Interviewer: What is the target, and where does the binder sit?

Designer: It is a glycerophosphodiester phosphodiesterase from Sporomusaceae. The site consists of largely hydrophobic strands, flanked by helices and loops, and the binder is a 71-residue minibinder. Every structure and outcome here is a computer prediction, and none is a measurement.

Interviewer: The target sequence is: MFLNRIIISSFYHPSLCKIKELDNRFKTGVLFDSRPVDVLSLIKQTNADYLHPHWHYLDSEWIKSACEAGIGVNSYTINTPEEFAFANKLSLNGIFSDYPDRWLKG

The starting binder is: MSILRRYPMKGLLRDKDGEPLDLDVAVLSDDGDLKRAAARFFEARGIKVDPKTMSARPEPRPPIPIEELLR

In silico complex, binder last:
């Protein structure tokens, strides 16, 4: 039950592979601060469940492609109202924030 | 859209023999208590977590309330 609410995220992608080896029920997310030619290759290399791009590289077309492949997108780091408004216009699964209470309803 | 909280784990994880796992990961969750539960879950799989992490309270809330920012 709690595994469905936990995502293991990393910029060091081999760690995600090790997490999956330990227990493939962990959901994992690939952190990256770039725009790969094929973002889904990051998923294939790690068997991850999410793409975790920096918000600067978000664009609706590849997000839609990820969603069609069953891959969720969570973006970082959303700390300002402007960043939140931008992210909220996209079909993201979620956002990372240093100030999560800014965006929560309770 | 989910609002995720981040708990870094780098340097806190060791295998059953006490050797560092060289894992650089974070736990993300929409529930503040889940980072502690994830730490216990790691230990059940033979990954030791720093005792301070096992007893740590959730990270403090940001100093700026969300209501102030969403007006």
């Amino acid at each position: 039950m709690f595994l469905n609410r936990i995502i293991i995220s990393s910029f060091y992608h081999p760690s995600l592979c090790k997490i999956k080896e330990l227990d493939n029920r962990f959901k994992t997310g690939v952190l990256f601060d770039s725009r790969p030619v094929d973002v889904l290759s990051l998923i294939k290399q790690t068997n991850a469940d999410y793409l975790h791009p920096h918000w600067h590289y978000l664009d609706s077309e590849w997000i839609k492609s990820a969603c069609e492949a069953g891959i969720g997108v969570n973006s970082y780091t959303i700390n300002t109202p402007e960043e939140f408004a931008f992210a909220n216009k996209l079909s993201l699964n979620g956002i990372f924030s240093d100030y999560p209470d800014r965006w929560l309803k309770g | 859209m989910s609002i995720l909280r981040r708990y870094p784990m780098k340097g806190l994880l060791r295998d059953k023999d006490g050797e560092p796992l060289d894992l650089d990961v974070a736990v993300l969750s929409d529930d503040g208590d889940l980072k502690r539960a994830a730490a216990r879950f790691f230990e059940a799989r033979g990954i030791k977590v720093d005792p301070k992490t096992m007893s740590a309270r959730p990270e403090p809330r940001p100093p700026i309330p969300i209501e102030e920012l969403l007006r």

How do they meet?

Designer: Binder A26 and L28 pair through backbone hydrogen bonds with target S9 and I7. The binder's N-terminus pairs with target I95, while its helix rests F41 and F42 against target F26 and nearby hydrophobic residues. Each mutant is compared with the baseline, the best design so far.

Interviewer: What does L69I do in the binder's tail?

Designer: Predicted binding is essentially unchanged, so the baseline stays. Neither side chain holds a lasting contact with the target. The salt bridge from binder R5 to target D101 disappears at no evident cost.

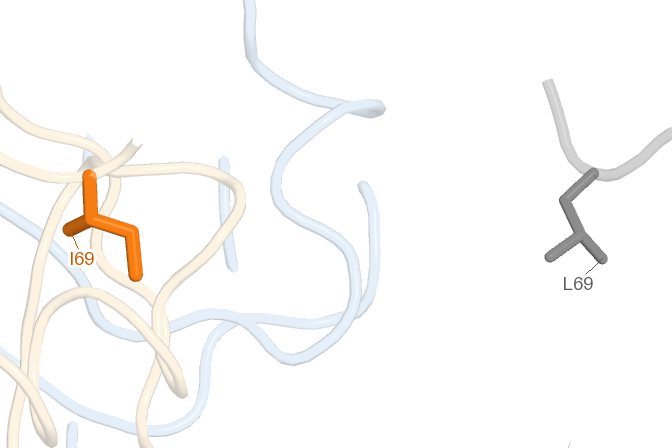
Binder L69I, with the old side chain gray and the new one orange; target residues, blue in close-ups, are too distant to appear here. Here and below, any dashes link polar atoms that lie close in one sampled model; the text counts only contacts that most of the models share.

Interviewer: And the loop replacement L23Y?

Designer: It ranks lower. Leucine lies against target S15, K18 and I19, whereas the tyrosine mutant cannot be placed reliably. The large ring may fit poorly against that helix.

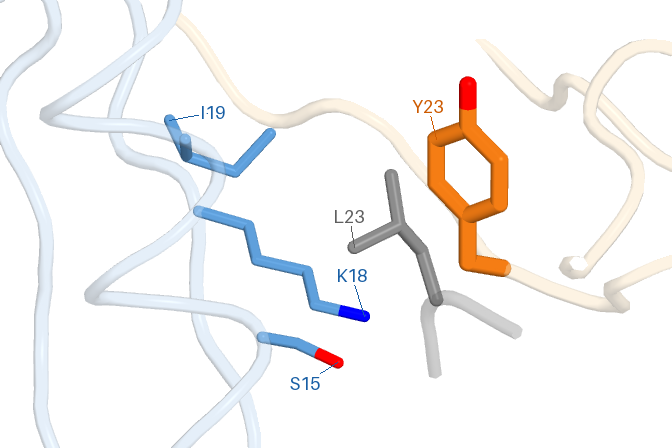
L23Y laid onto the earlier pose, beside target S15, K18 and I19.

Interviewer: What about L4Q, in the first strand?

Designer: Predicted binding is sharply reduced. Leucine touches target N74 and F96 while its backbone pairs with I95, and with glutamine no dependable pose emerges. Glutamine can make the same backbone bonds, so losing the hydrophobic side chain is the likely cause.

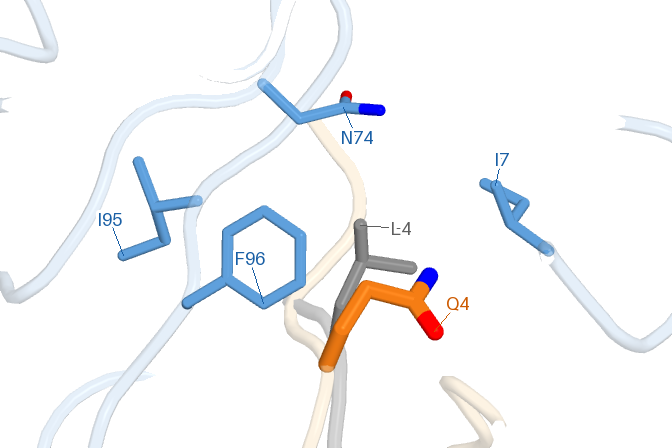
L4Q with target I7, N74, I95 and F96.

Interviewer: How does L70M fare?

Designer: It ranks about level and is not kept. This tail position has no stable contact with either side chain, although binder M1 comes away from target L92.

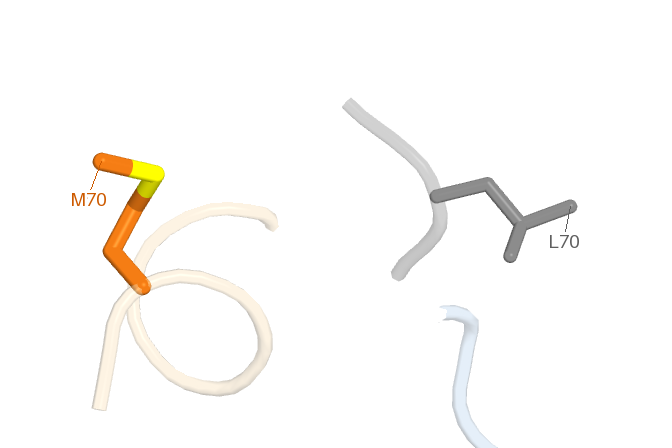
L70M, with no target residue near enough to draw.

Interviewer: What happens with A26P, in the second strand?

Designer: The modelled interaction gets weaker. Alanine pairs its backbone with target S9, and with proline the binder's placement becomes uncertain. Proline has no amide hydrogen to donate and restricts the backbone, which probably spoils the pairing.

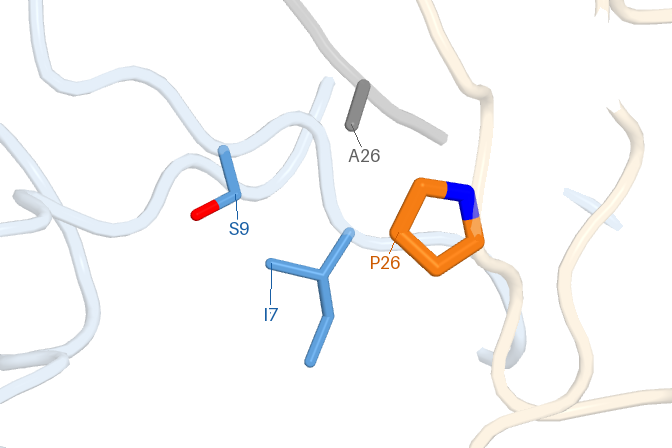
A26P laid onto the earlier pose, beside target I7 and S9.

Interviewer: And I66W, with its larger side chain?

Designer: The ranking hardly moves, and the baseline stands. Neither isoleucine nor tryptophan settles on the target from this loop, so the extra surface seems to go unused.

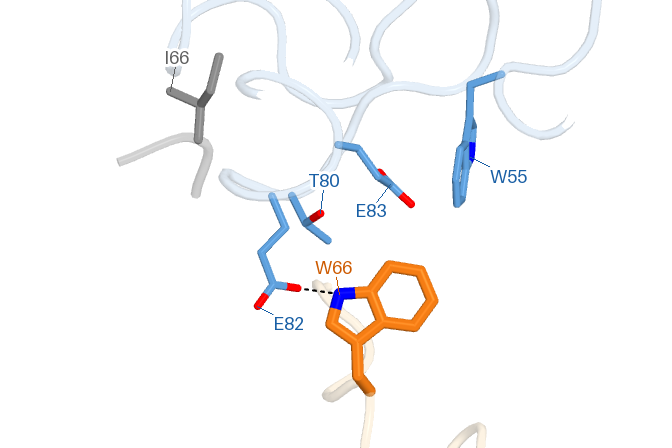
I66W with target W55, T80, E82 and E83.

Interviewer: What does L70A do?

Designer: Predicted binding is about the same, so leucine stays. Alanine also finds no lasting partner, and the bridge from binder R5 to target D101 drops out. In this pose, the tail appears to contribute little.

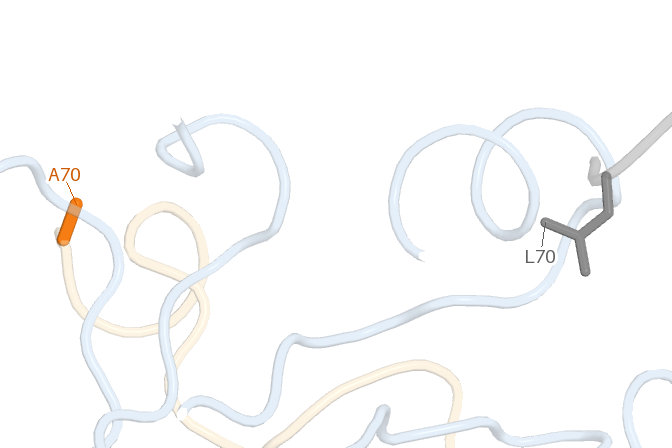
L70A, with no target residue within drawing range.

Interviewer: How about M1R, at the N-terminus?

Designer: That mutant is expected to be a weaker binder. Methionine nestles among target F84, N88, L92, G94 and I95, but arginine leaves no convincing pose. Its charge is probably unwelcome in that mostly nonpolar patch.

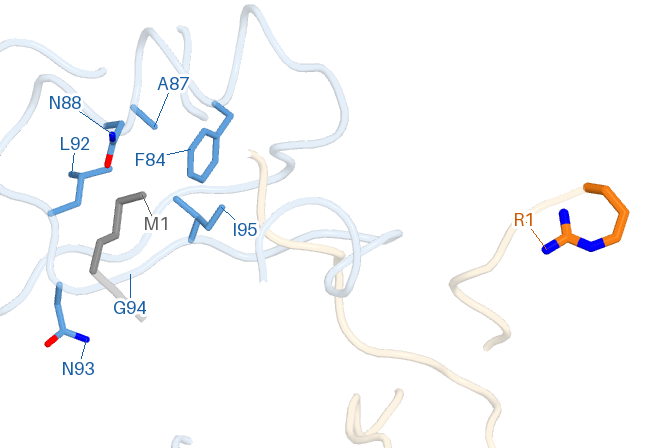
M1R laid onto the earlier pose, near target F84, N88, L92, G94 and I95.

Interviewer: And L34A, in the binder's helix?

Designer: It ranks higher and becomes the baseline. Leucine has no persistent target contact, and alanine only grazes target I6. A smaller side chain may let the helix settle more comfortably, but the contacts do not really explain the gain.

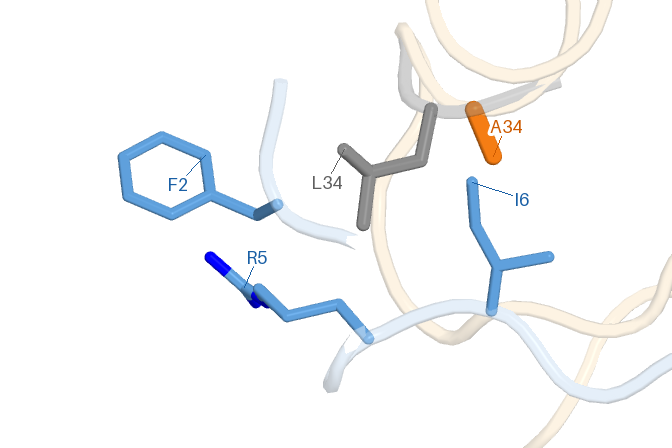
L34A with target F2, R5 and I6.

Interviewer: What comes of L28E together with F41L?

Designer: The pair is inferior by the score. Binder L28, in the second strand, pairs with target I7 and lies against I7, S9 and F96, while glutamate merely brushes target R5. Binder F41, in the helix, covers target L3, D23 and F26, contacts that leucine gives up. The pose shifts, and a new salt bridge from binder D15 to target K18 does not compensate. Lost hydrophobic packing is a plausible cause, though neither replacement can be blamed alone.

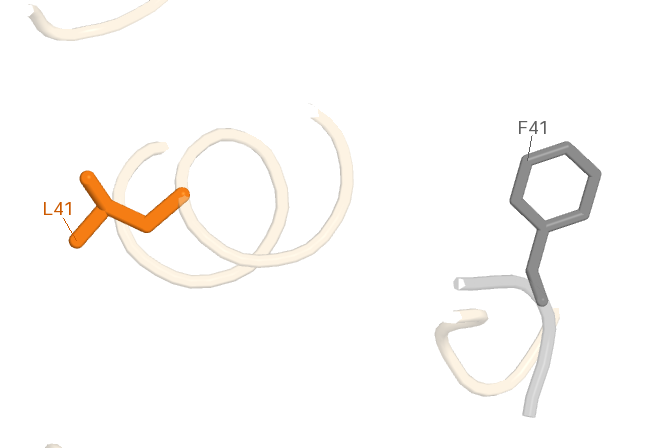
F41L in the double mutant, with no target residue close enough to show.

Interviewer: And A26L with V27Y?

Designer: Predicted binding is reduced. Position 26 switches its backbone pairing from target S9 to I7, and its leucine lies on S9 and F96. Position 27 goes from skimming target I6, I7 and I8 to skimming R5 and I6. Binder D24 takes over the pairing with S9, suggesting that the strand slips by two residues. Either replacement, or both, could be responsible.

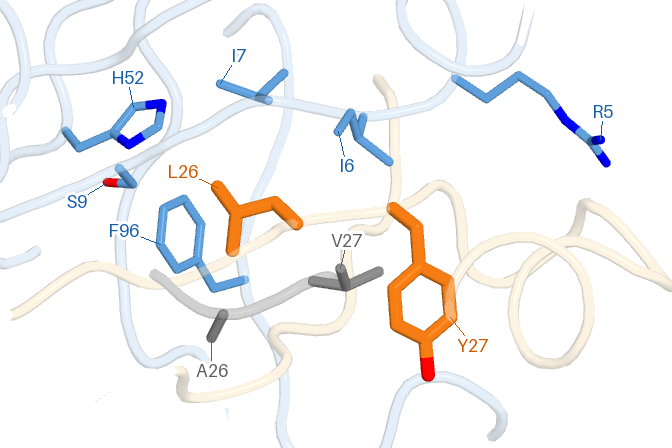
A26L and V27Y with target R5, I6, I7, S9, H52 and F96.

Interviewer: What does P60L do?

Designer: The modelled interaction stays much as it is, and proline is retained. Neither residue engages the target consistently from this loop.

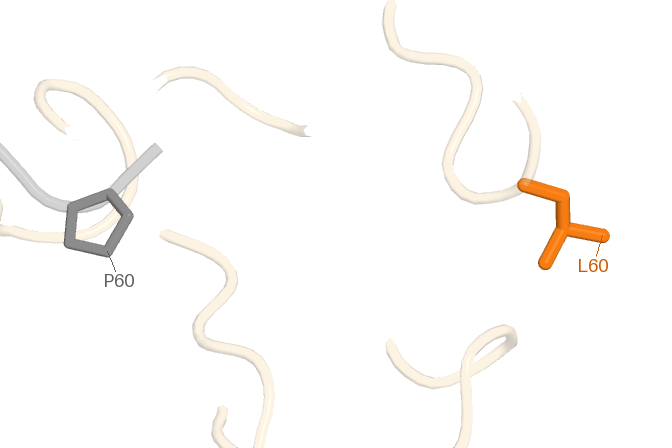
P60L, with no target residue close enough to appear.

Interviewer: What about V27I, in the second strand?

Designer: It ranks lower, so valine stays. Valine lightly touches target I6, I7 and I8, whereas isoleucine rests more firmly on I6, and the salt bridge from binder R5 to target D101 is lost. The added bulk may sit awkwardly between the chains, but the contacts offer no clear explanation, since other mutants lose that bridge without penalty.

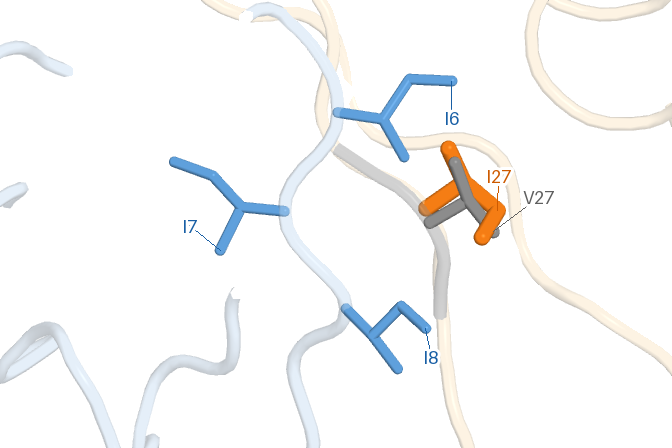
V27I with target I6, I7 and I8.

Interviewer: And P63L, in the third strand?

Designer: Predicted binding is improved, giving a new baseline. Proline has no stable contact, but leucine sits against target N74, G94, I95 and F96, where the binder's N-terminal segment starts out. The pose shifts: binder M1 leaves target F84, N88 and L92, and binder L4 gains target I7. Leucine probably helps by offering both a projecting hydrophobic side chain and a backbone better suited to a strand.

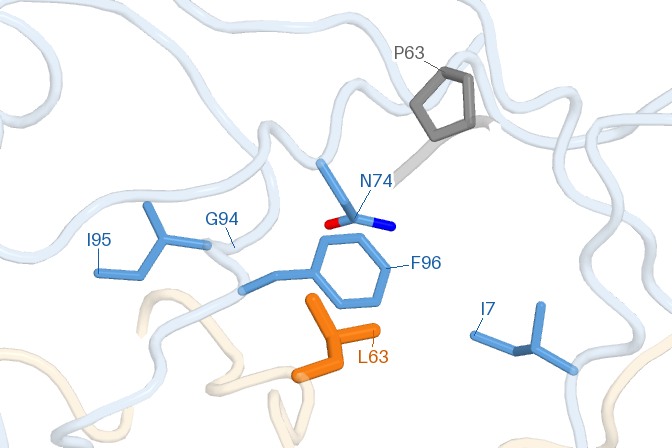
P63L with target I7, N74, G94, I95 and F96.

Interviewer: What does S29A do at the end of the second strand?

Designer: It is superior by the score and joins L34A and P63L in the baseline. Serine only grazes target R5 and I6, and alanine keeps just a light touch on R5. The hydroxyl may lack a good partner in this pose, but such faint contacts leave the reason uncertain.

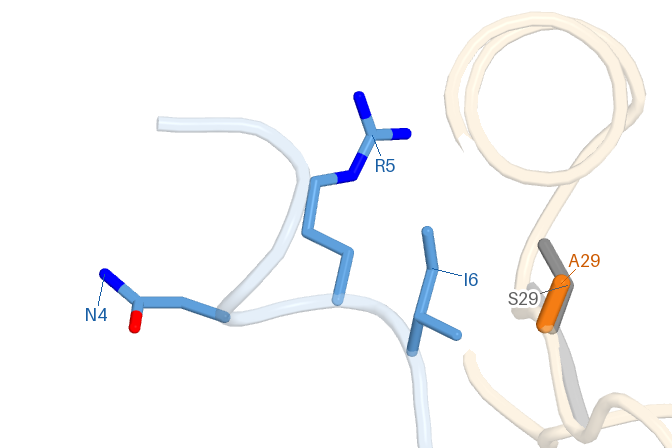
S29A with target N4, R5 and I6.

Interviewer: How does F42L fare together with I47P?

Designer: The modelled interaction gets far weaker. Binder F42, in the helix, rests on target I19, and binder I47, in the following loop, rests on target L22. Neither new residue holds on to the target, and the pose shifts, with binder M1 returning to target F84, G94 and I95. Losing the hydrophobic contacts with that target helix probably matters, but the two replacements are not tested apart.

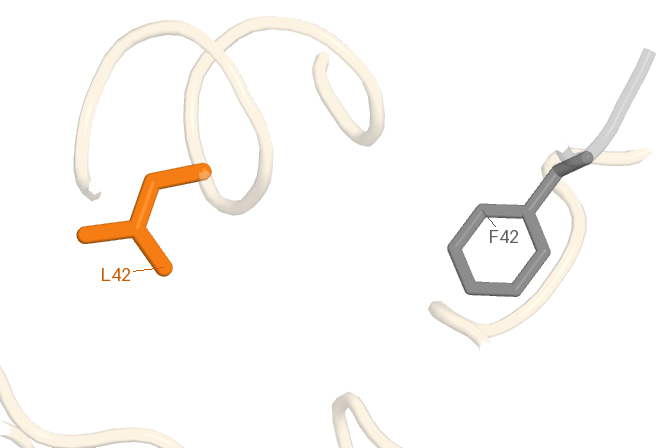
F42L in the double mutant, with no target residue near enough to draw.

Interviewer: What about L23E with A26E?

Designer: That mutant is expected to be a stronger binder, and both replacements enter the baseline. Position 23 leaves target S15 and K18, and its glutamate just brushes target F11 and Y12. Position 26 keeps its backbone pairing with target S9. Binder D24 and V25 lose some contacts, but binder L12 now meets target I19, and binder L13 meets target Y12 and P14. The gain may come from this repacking of the loops, since neither glutamate forms a salt bridge with the target. Neither replacement can be credited alone.

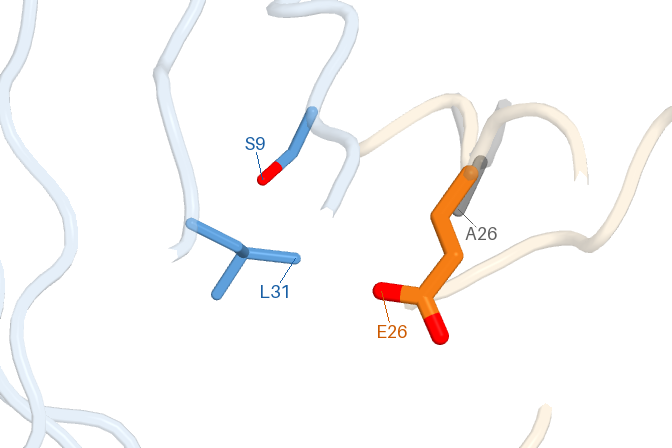
A26E in the double mutant, with target S9 and L31.

Interviewer: And I64V, in the third strand?

Designer: It ranks far lower, so isoleucine stays. Both residues pair their backbone with target I95 and touch target P100, but only isoleucine also presses against I95. A hydrogen bond from binder D24 to target S15 goes too. Valine is just one carbon smaller, which suggests that this spot depends on a closely fitting side chain as well as on backbone pairing.

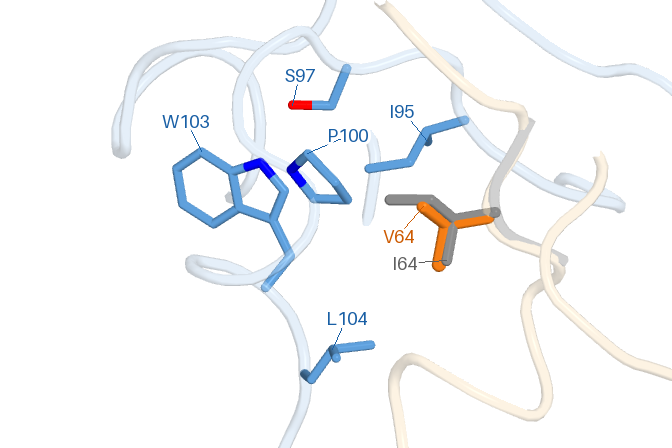
I64V with target I95, S97, P100, W103 and L104.

Interviewer: Which design comes out best overall?

Designer: The one carrying L23E, A26E, S29A, L34A and P63L. It ranks far higher than the starting binder, and its interface is predicted with confidence.

Its sequence is: MSILRRYPMKGLLRDKDGEPLDEDVEVLADDGDAKRAAARFFEARGIKVDPKTMSARPEPRPLIPIEELLR

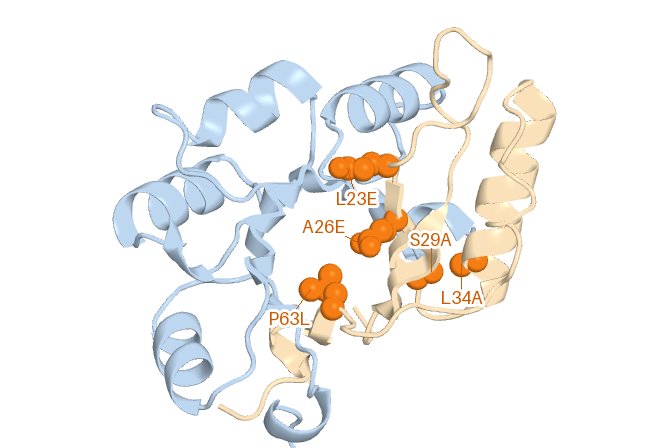
The whole final complex, with the target pale blue, the binder pale orange and the side chains that differ from the start as orange spheres.

Interviewer: What does this target want from a binder?

Designer: The predictions favor two stretches of backbone pairing, each backed by hydrophobic side chains. In one, binder positions 26 and 28 pair with target S9 and I7, with binder V25 on target I8 and binder L28 reaching target F96. In the other, binder P62, I64 and I66 pair with target S97, I95 and N93. There the favored side chains are leucine at 63, against target F96, and isoleucine at 64, against target I95 and P100.

Around those strands, they favor aromatic and aliphatic contacts: binder F41, F42 and I47 cover target F2, I19, L22 and F26, while binder L12 and L13 lie along the stretch from target Y12 to I19. Alanine is preferred at binder positions 29 and 34, and glutamates at 23 and 26 do well together. Salt bridges link binder D30 and D31 to target R5, and binder R61 to target D98.

Interviewer: And what should be avoided?

Designer: The predictions disfavor proline at binder position 26, tyrosine at 23, more bulk at 27 and a shorter side chain at 64. They also disfavor the paired replacements that remove packing at 28 and 41, or at 42 and 47. In the starting pose, glutamine at 4 and arginine at 1 rank below the hydrophobic originals. Tolerance may depend on the pose, too: binder positions 66, 69 and 70 accept replacements while they have no lasting contacts, but all three touch the target in the final model, so that freedom may not carry over.